# Reading a minibinder's interface with a bacterial acyl-CoA thioesterase

The starting design is a 71-residue minibinder whose two helices lie across a sheet of the target, a bacterial acyl-CoA thioesterase. Its short strand pairs with that sheet's edge, and a phenylalanine-rich loop reaches toward a target helix.

Target: MIRPASVTPAFSHRIEVRFRDCDAFKHVNNAVYFTYFEQARLVMAETLGLRRTLEEAGLSLILAHTSCDYKVQVVFGDQIEVRVGVNRIGGASFTLDMEARRVRDDALVATSKSVQVVYDYSVERPVRIPDTLREKLESLMSGSPVVT

Starting design: SEVSEEEYEEFKKDIAEEIKEIRKEMDNPNSESYFFADDEDKPVFFFPPESDEEREAVKKFLRKVVKLINS

In silico complex, binder last:
Amino acid sequence: MIRPASVTPAFSHRIEVRFRDCDAFKHVNNAVYFTYFEQARLVMAETLGLRRTLEEAGLSLILAHTSCDYKVQVVFGDQIEVRVGVNRIGGASFTLDMEARRVRDDALVATSKSVQVVYDYSVERPVRIPDTLREKLESLMSGSPVVT
Amino acid sequence: SEVSEEEYEEFKKDIAEEIKEIRKEMDNPNSESYFFADDEDKPVFFFPPESDEEREAVKKFLRKVVKLINS
Repeated sequence: MIRPASVTPAFSHRIEVRFRDCDAFKHVNNAVYFTYFEQARLVMAETLGLRRTLEEAGLSLILAHTSCDYKVQVVFGDQIEVRVGVNRIGGASFTLDMEARRVRDDALVATSKSVQVVYDYSVERPVRIPDTLREKLESLMSGSPVVT
Repeated sequence: SEVSEEEYEEFKKDIAEEIKEIRKEMDNPNSESYFFADDEDKPVFFFPPESDEEREAVKKFLRKVVKLINS
């Protein structure tokens, strides 16, 4: 049996919309989407061992900039799947592209781009991404995006 | 880790250009963005600063990036 050509898997994380996420108009408050994207970034970092890789090198990761573009409103009871990919890798920074999709119909409900910087507190400066971290990030950039 | 002054300047410019490009794409009423330099209530780091000194060092660095974006 020949499998179809695979796409490089993007990381994904499932989130249930809580009652407390919604405002008086019953829709998820826009500010809460930043929390959904943050959660997905943190789960990805833990799952891929990025925290361990950086700690072993005596390095940290700071968030320089983050964004959200709101597309479709979402209500309590919905589930959201956040898909995380690496858009760009620089010398000391990398950009994550994220999509929040409503599970029941795969609607694109929000997108985010965030810029992380590898940082060394002991010298108070950004530093070059370690090769081991760069390899993990590159594995999230390749090929066709994962559909579904 | 050792970072030459040339590498440091290169990193700052690269980060600033990336953020500048993102902000151009996000210039619409249905978007929001945050630059961490001035606000601790925004979405958190993977590894937040553990001291006021570390926090201030990060803020000083990010303010230099903001200056490049606005120049």

Every structure and binding outcome here is computed, not measured. Each variant carries swaps in the binder and is compared with the parent, the best design so far.

## The strand and the following loop

Q: Assume D14S, Y34N and F46H are introduced. D14 pairs with target R88, Y34 lies along target T66, and F46 nestles against target L42, A45 and L61. Is binding predicted to drop?

A: Yes, sharply. The binder shifts, S14 and N34 keep little contact, and H46 ends up at target S67. Losing greasy anchors and a salt bridge together probably unseats it.

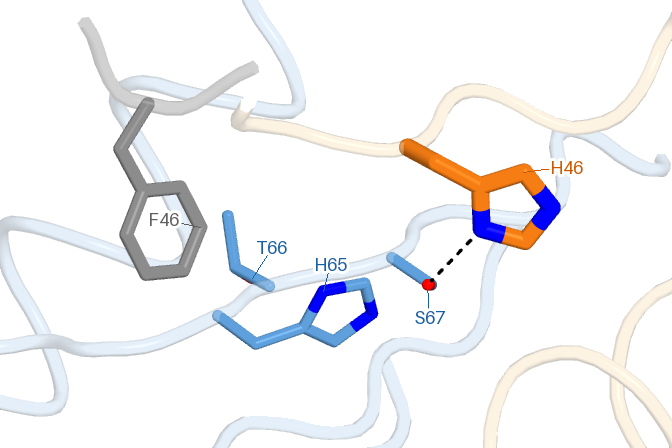
F46H near target H65, T66 and S67, with the old binder overlaid on the new pose (old side chain gray, new orange, target blue). In every panel, a dashed line is a polar contact in that particular model; a bond that most other predictions lack is treated as absent in the text.

Q: F35 touches target A64 and H65, F47 target R51, L54, S60 and L61, and E54 target Y121. Does the F35M, F47W, E54Q variant show enhanced predicted affinity?

A: No, comparable. M35 keeps target H65, W47 keeps R51 and L54, and Q54 keeps Y121. Similar side chains apparently preserve enough contact.

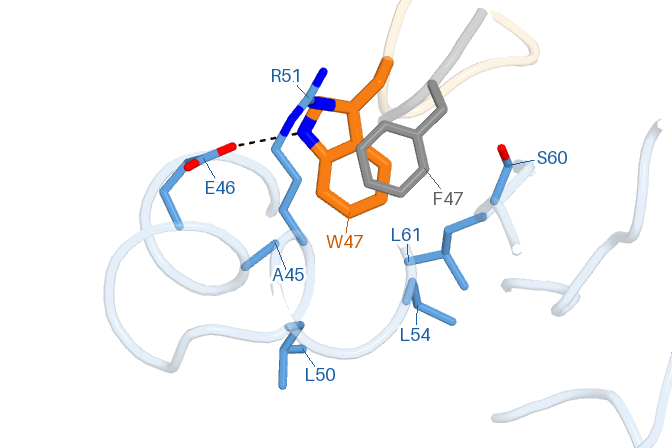
F47W near target R51, L54, S60 and L61.

## The first helix and its neighbours

Q: F11 sits among target G91, A92 and P126–R128, while D14 and E18 pair with target R88. True or false: F11Q, D14Q and E18Y change predicted binding very little.

A: False; it deteriorates severely, and no reliable pose emerges. The helix gives up an aromatic anchor and the charges facing target R88, which may all matter.

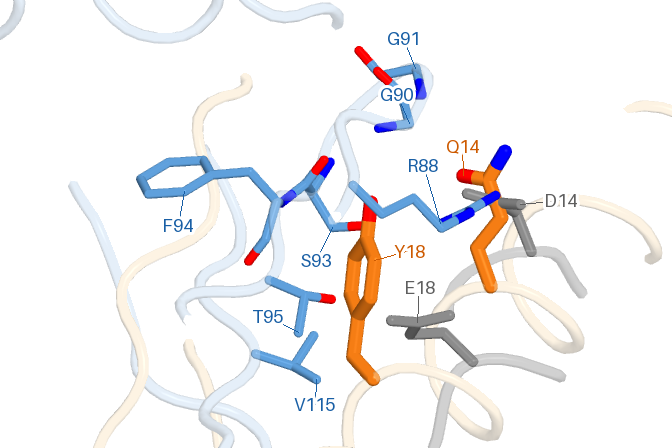
E18Y and D14Q, overlaid on the earlier pose near target R88, S93 and T95.

Q: F11 fills that same niche, M26 covers target S67 and D69, and N30 bonds to target Y70's backbone. How does F11V, M26S, N30D stack up on predicted binding?

A: Behind the parent. V11 reaches only target A92 and P126, while S26 and D30 merely graze the surface. Shorter side chains at 11 and 26 probably bury too little.

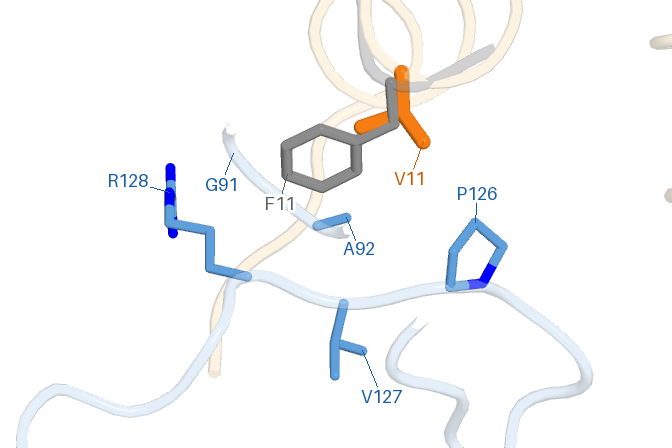
F11V near target G91, A92 and P126–R128.

Q: Assume E5Q, F36V and A57G are introduced. E5 pairs with target R125, F36 bonds to target A64's backbone, and A57 touches target E124. Is binding predicted to drop?

A: No, it should stay level. Q5 hydrogen-bonds to target R125, V36 keeps its backbone bond and touches target L63, and G57's backbone bonds to target Y119. These contacts seem to compensate.

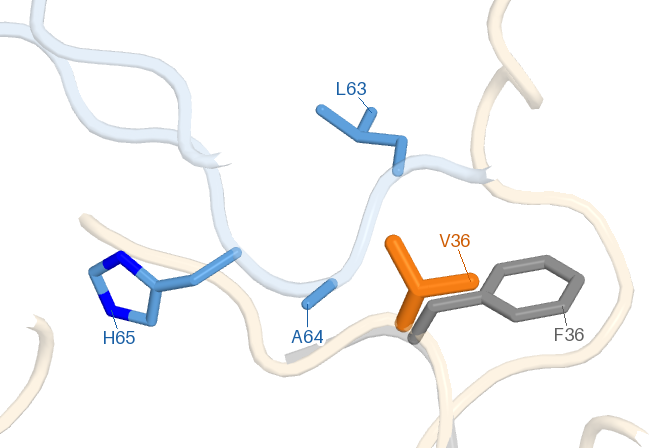
F36V beside target L63, A64 and H65.

## The central loop and its surroundings

Q: S33 hydrogen-bonds to target H65, F46 occupies the patch around target L42, and F61 rests on target I62, Y119 and P126. Does S33L, F46Y, F61L show enhanced predicted affinity?

A: No, greatly diminished. Y46 and L61 make no lasting contact, and the strand slips, with L33 now pairing with target T66. Disturbing both phenylalanine anchors is a plausible cause.

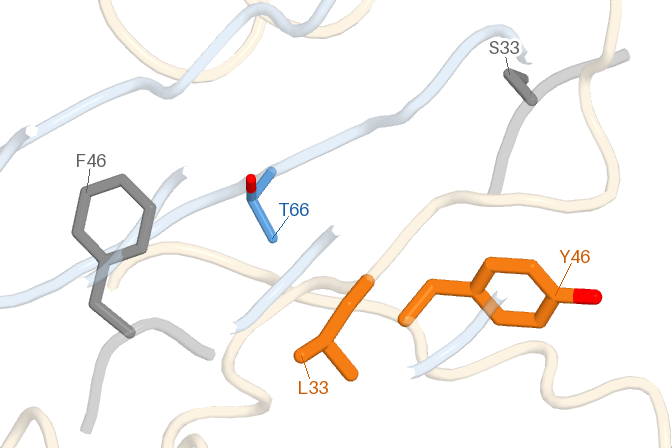
F46Y and S33L with target T66, the old binder overlaid on the new pose.

Q: E5 pairs with target R125, R23 skims target H65, and F46 sits in its patch. True or false: E5L, R23L and F46V change predicted binding very little.

A: False; it deteriorates badly, leaving no trustworthy pose. Valine is greasy but may be too short for the patch, though the other swaps could contribute.

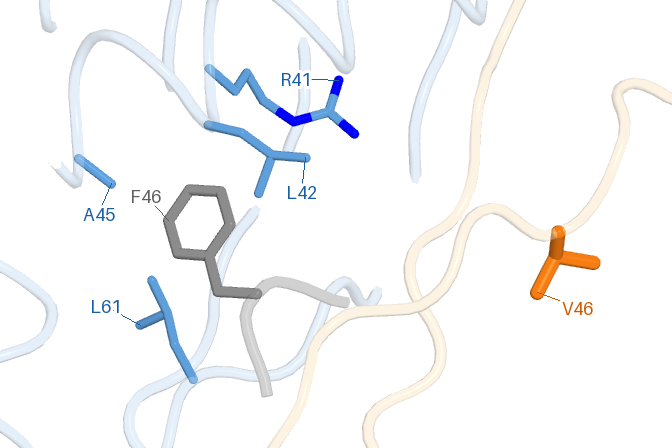
F46V, overlaid on the earlier pose near target R41, L42, A45 and L61.

Q: I19 touches target H65 and V115, F47 leans on target R51 and L54, and E54 meets target Y121. How does I19L, F47D, E54P compare on predicted binding?

A: It falls behind. L19 and P54 keep those partners, but D47 loses its hold, and binder F45 leaves target I62. A small acid probably cannot replace the ring's broad surface.

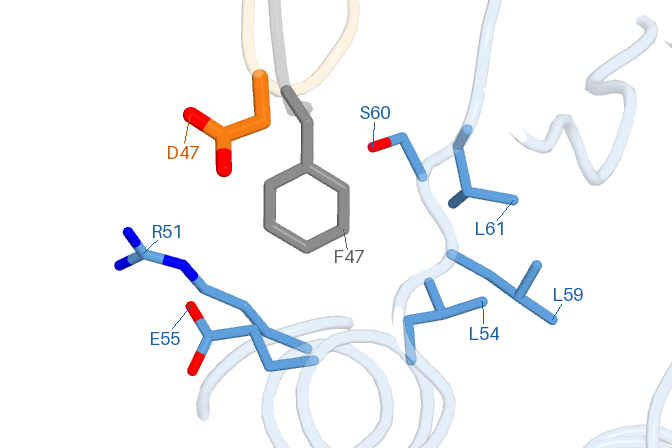
F47D near target R51, L54, E55 and L61.

Q: Assume D14E, Y34M and F35V are introduced. D14 pairs with target R88, Y34 touches target F34 and T66, and F35 covers target A64 and H65. Is binding predicted to drop?

A: No, it stays about level. E14 trades its salt bridge for hydrogen bonds to target G91–S93, and M34 keeps target F34 and the strand pairing. V35 makes only faint contact, suggesting that a ring there is dispensable.

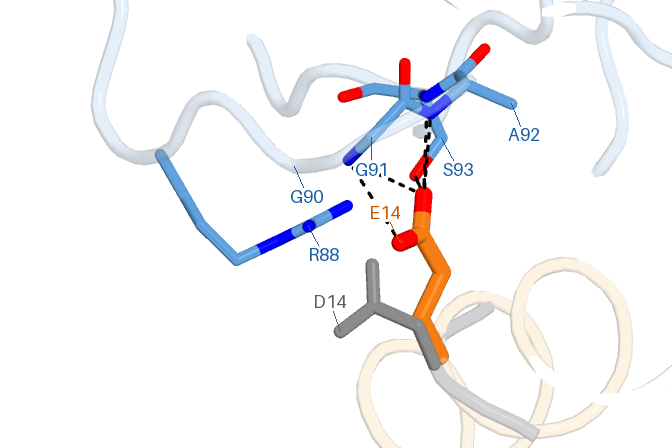
D14E near target R88 and G90–S93.

Q: F11 lies against target A92 and P126, F46 against target L42 and L61, and L62 against target A64. Does F11W, F46W, L62Y show enhanced predicted affinity?

A: No, diminished. Both tryptophans keep the old contacts, W46 adds target Q116, and Y62 bonds to target L63's backbone. Binder I19 leaves target V115, but the contacts offer no clear explanation; crowding is possible.

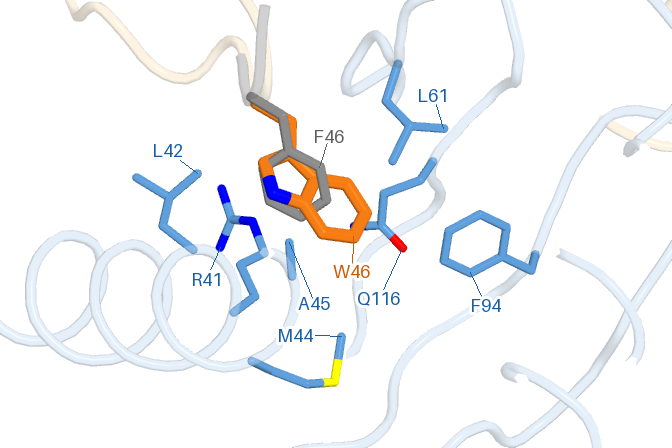
F46W among target L42, A45, L61 and Q116.

Q: E32 hydrogen-bonds to target Y70, V44 touches target E38, and F46 fills its patch. True or false: E32V, V44K and F46D change predicted binding very little.

A: False; it deteriorates steeply and the pose moves. V32 still pairs with target C68 but loses the bond to target Y70, while K44 and D46 disengage. An acid likely suits the largely nonpolar patch poorly.

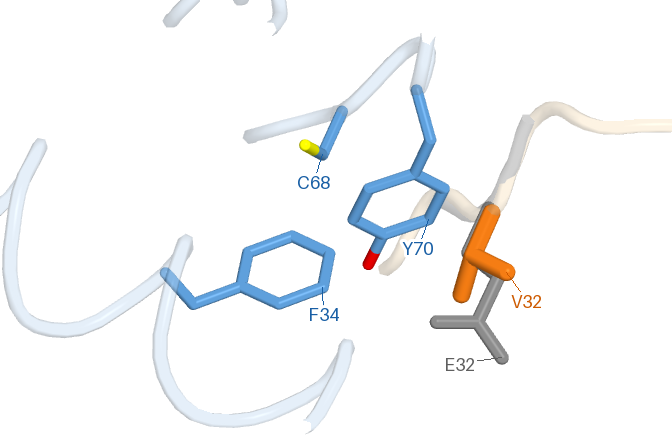
E32V beside target F34, C68 and Y70.

## The helices and the strand between them

Q: S1 touches target D120 and V127, E25 grazes target K113, and F36 bonds to target A64's backbone. Where does S1I, E25R, F36W stand on predicted binding?

A: Far behind the parent. I1 adds target L59, W36 keeps its backbone bond, and R25 finds no partner. These small contact changes do not explain so large a loss.

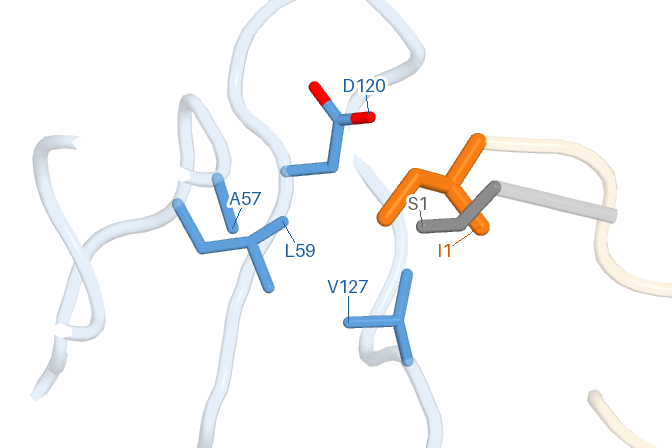
S1I near target L59, D120 and V127.

Q: Assume M26Y, Y34I and E53R are introduced. M26 covers target S67 and D69, Y34 touches target F34 and T66, and E53 has no lasting partner. Is binding predicted to drop?

A: No, it is predicted to rise, and this variant becomes the parent. Y26 spreads across target S67–D69, S112 and K113, hydrogen-bonding to target T111 and the neighbouring backbone. I34 preserves the strand pairing, and R53 forms a salt bridge with target E124. Tyrosine's ring and hydroxyl seem suited to this polar surface, though no swap is isolated.

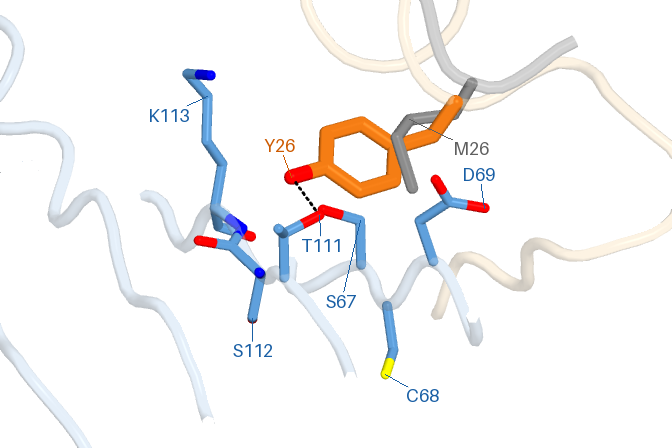
M26Y among target S67–D69 and T111–K113.

Q: I15 rests on target S93 and V117, I19 on target H65 and V115, and E54 on target Y121. Does I15E, I19E, E54R show enhanced predicted affinity?

A: No, drastically diminished, with no dependable pose. Burying acids against the target's valines would cost them their surrounding water, a likely reason.

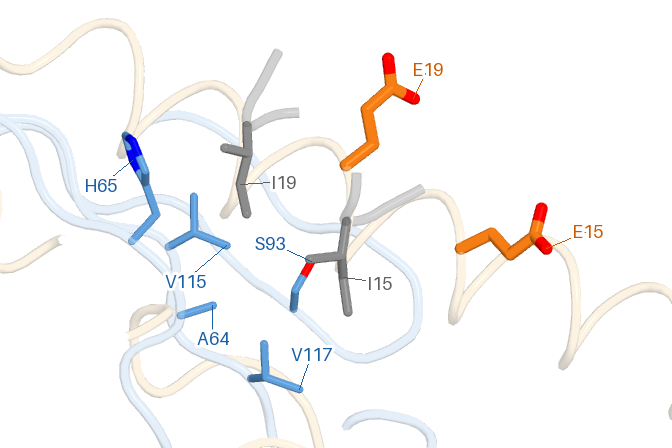
I19E and I15E, overlaid on the earlier pose near target H65, S93, V115 and V117.

Q: E2 has no regular partner, S4 brushes target R125, and R53 pairs with target E124. True or false: E2Y, S4R and R53A change predicted binding very little.

A: True. Y2 and R4 stay peripheral, and A53 gives up the salt bridge. That bridge therefore seems to add little, pointing toward Y26 or I34 for the earlier gain. The parent keeps R53.

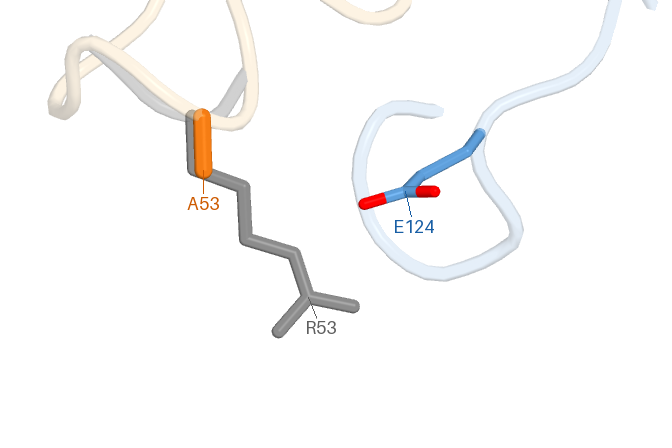
R53A near target E124.

Q: S1 skims target D120 and V127, E2 is free, and F61 sits among target I62, V117, Y119 and P126. How does S1A, E2Q, F61H stack up on predicted binding?

A: Far behind. A1 gains a backbone bond to target D120 and Q2 stays free, but H61 loses the whole cluster. Histidine is probably too polar for this site.

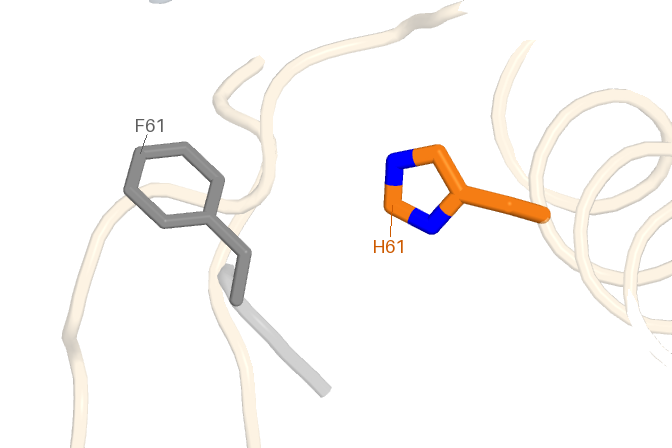
F61H, with the old binder overlaid on the new pose and no target residue close enough to draw.

Q: Assume V3D, S31I and S33N are introduced. V3 touches target V127, S31 touches target D69, and S33 lightly brushes target H65–S67. Is binding predicted to drop?

A: Yes, heavily, and no credible pose is found. The modest original contacts leave the cause uncertain. Larger side chains may crowd the strand, as S33L may also have done.

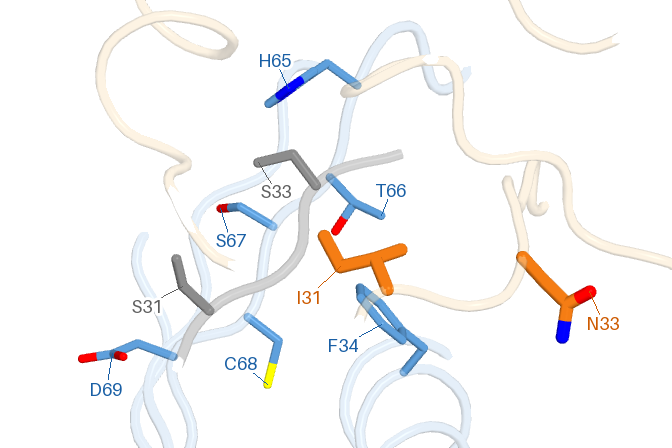
S33N and S31I, overlaid on the earlier pose along target H65–D69.

## The loop along the sheet's edge

Q: F35 covers target A64 and H65. V44 and F46 now pair with the backbones of target L63 and L61, and F46 also touches target L42 and A45. Does F35L, V44K, F46L show enhanced predicted affinity?

A: Yes, enhanced, making this the new parent. Both backbone pairings survive, K44 forms a salt bridge with target E38, L46 meets target R51 and L61, and L35 keeps target H65. K44 found no partner alongside D46, so its value may depend on a well-seated loop. Leucine may offer the nonpolar reach that valine lacks, but the credit is shared.

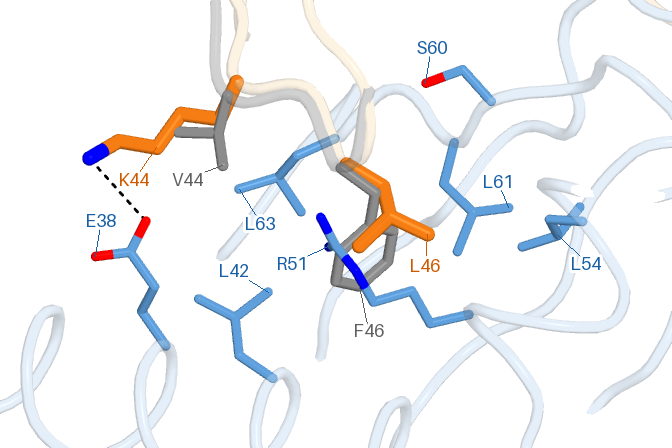
F46L and V44K near target E38, R51, L61 and L63.

Q: Y26 bridges target S67–D69 and T111–K113, E32 bonds to target Y70, and F47 leans on target R51, L54, E55 and S60. True or false: Y26L, E32Q and F47E change predicted binding very little.

A: False; it deteriorates. Q32 keeps its contacts, but L26 retains only target S67. E47 pairs with target R51 while approaching the like-charged E55 and leaving L54. Losing both rings probably outweighs the new salt bridge.

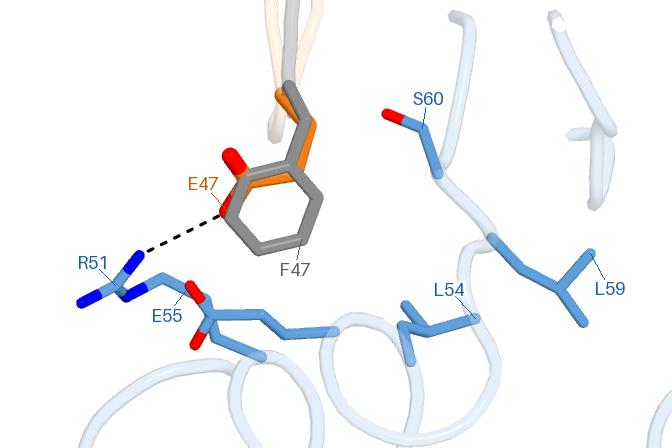
F47E near target R51, L54, E55 and S60.

## What this target wants

The best design by prediction carries M26Y, Y34I, F35L, V44K, F46L and E53R: SEVSEEEYEEFKKDIAEEIKEIRKEYDNPNSESILFADDEDKPKFLFPPESDREREAVKKFLRKVVKLINS

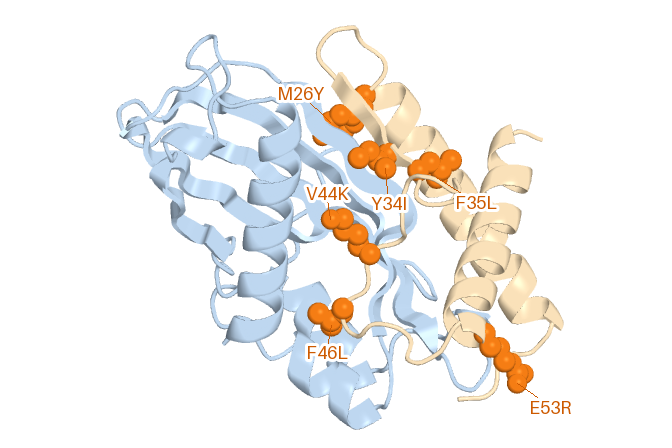
The final complex, with the target pale blue, the binder pale orange and side chains changed from the start as orange spheres.

Because swaps come in groups, lessons about single positions are inferences. The predictions favor a nonpolar face on the binder's helices, with F11 near target P126, I15 and I19 over target V117 and V115, and F61 against target Y119. They favor tyrosine at 26, and acids at 14 and 18 near target R88.

Along the sheet's edge, they favor intact backbone pairing, serines at binder positions 31 and 33, and a hydrophobic residue at 34. The binder's loop does best with lysine at 44 facing target E38, leucine or phenylalanine at 46, and an aromatic ring at 47. Positions 35 and 53 appear flexible.

The predictions disfavor charged or polar replacements at the nonpolar anchors, shrinking binder residues 11, 26 or 61, and indiscriminate bulk at 11, 36 or 46.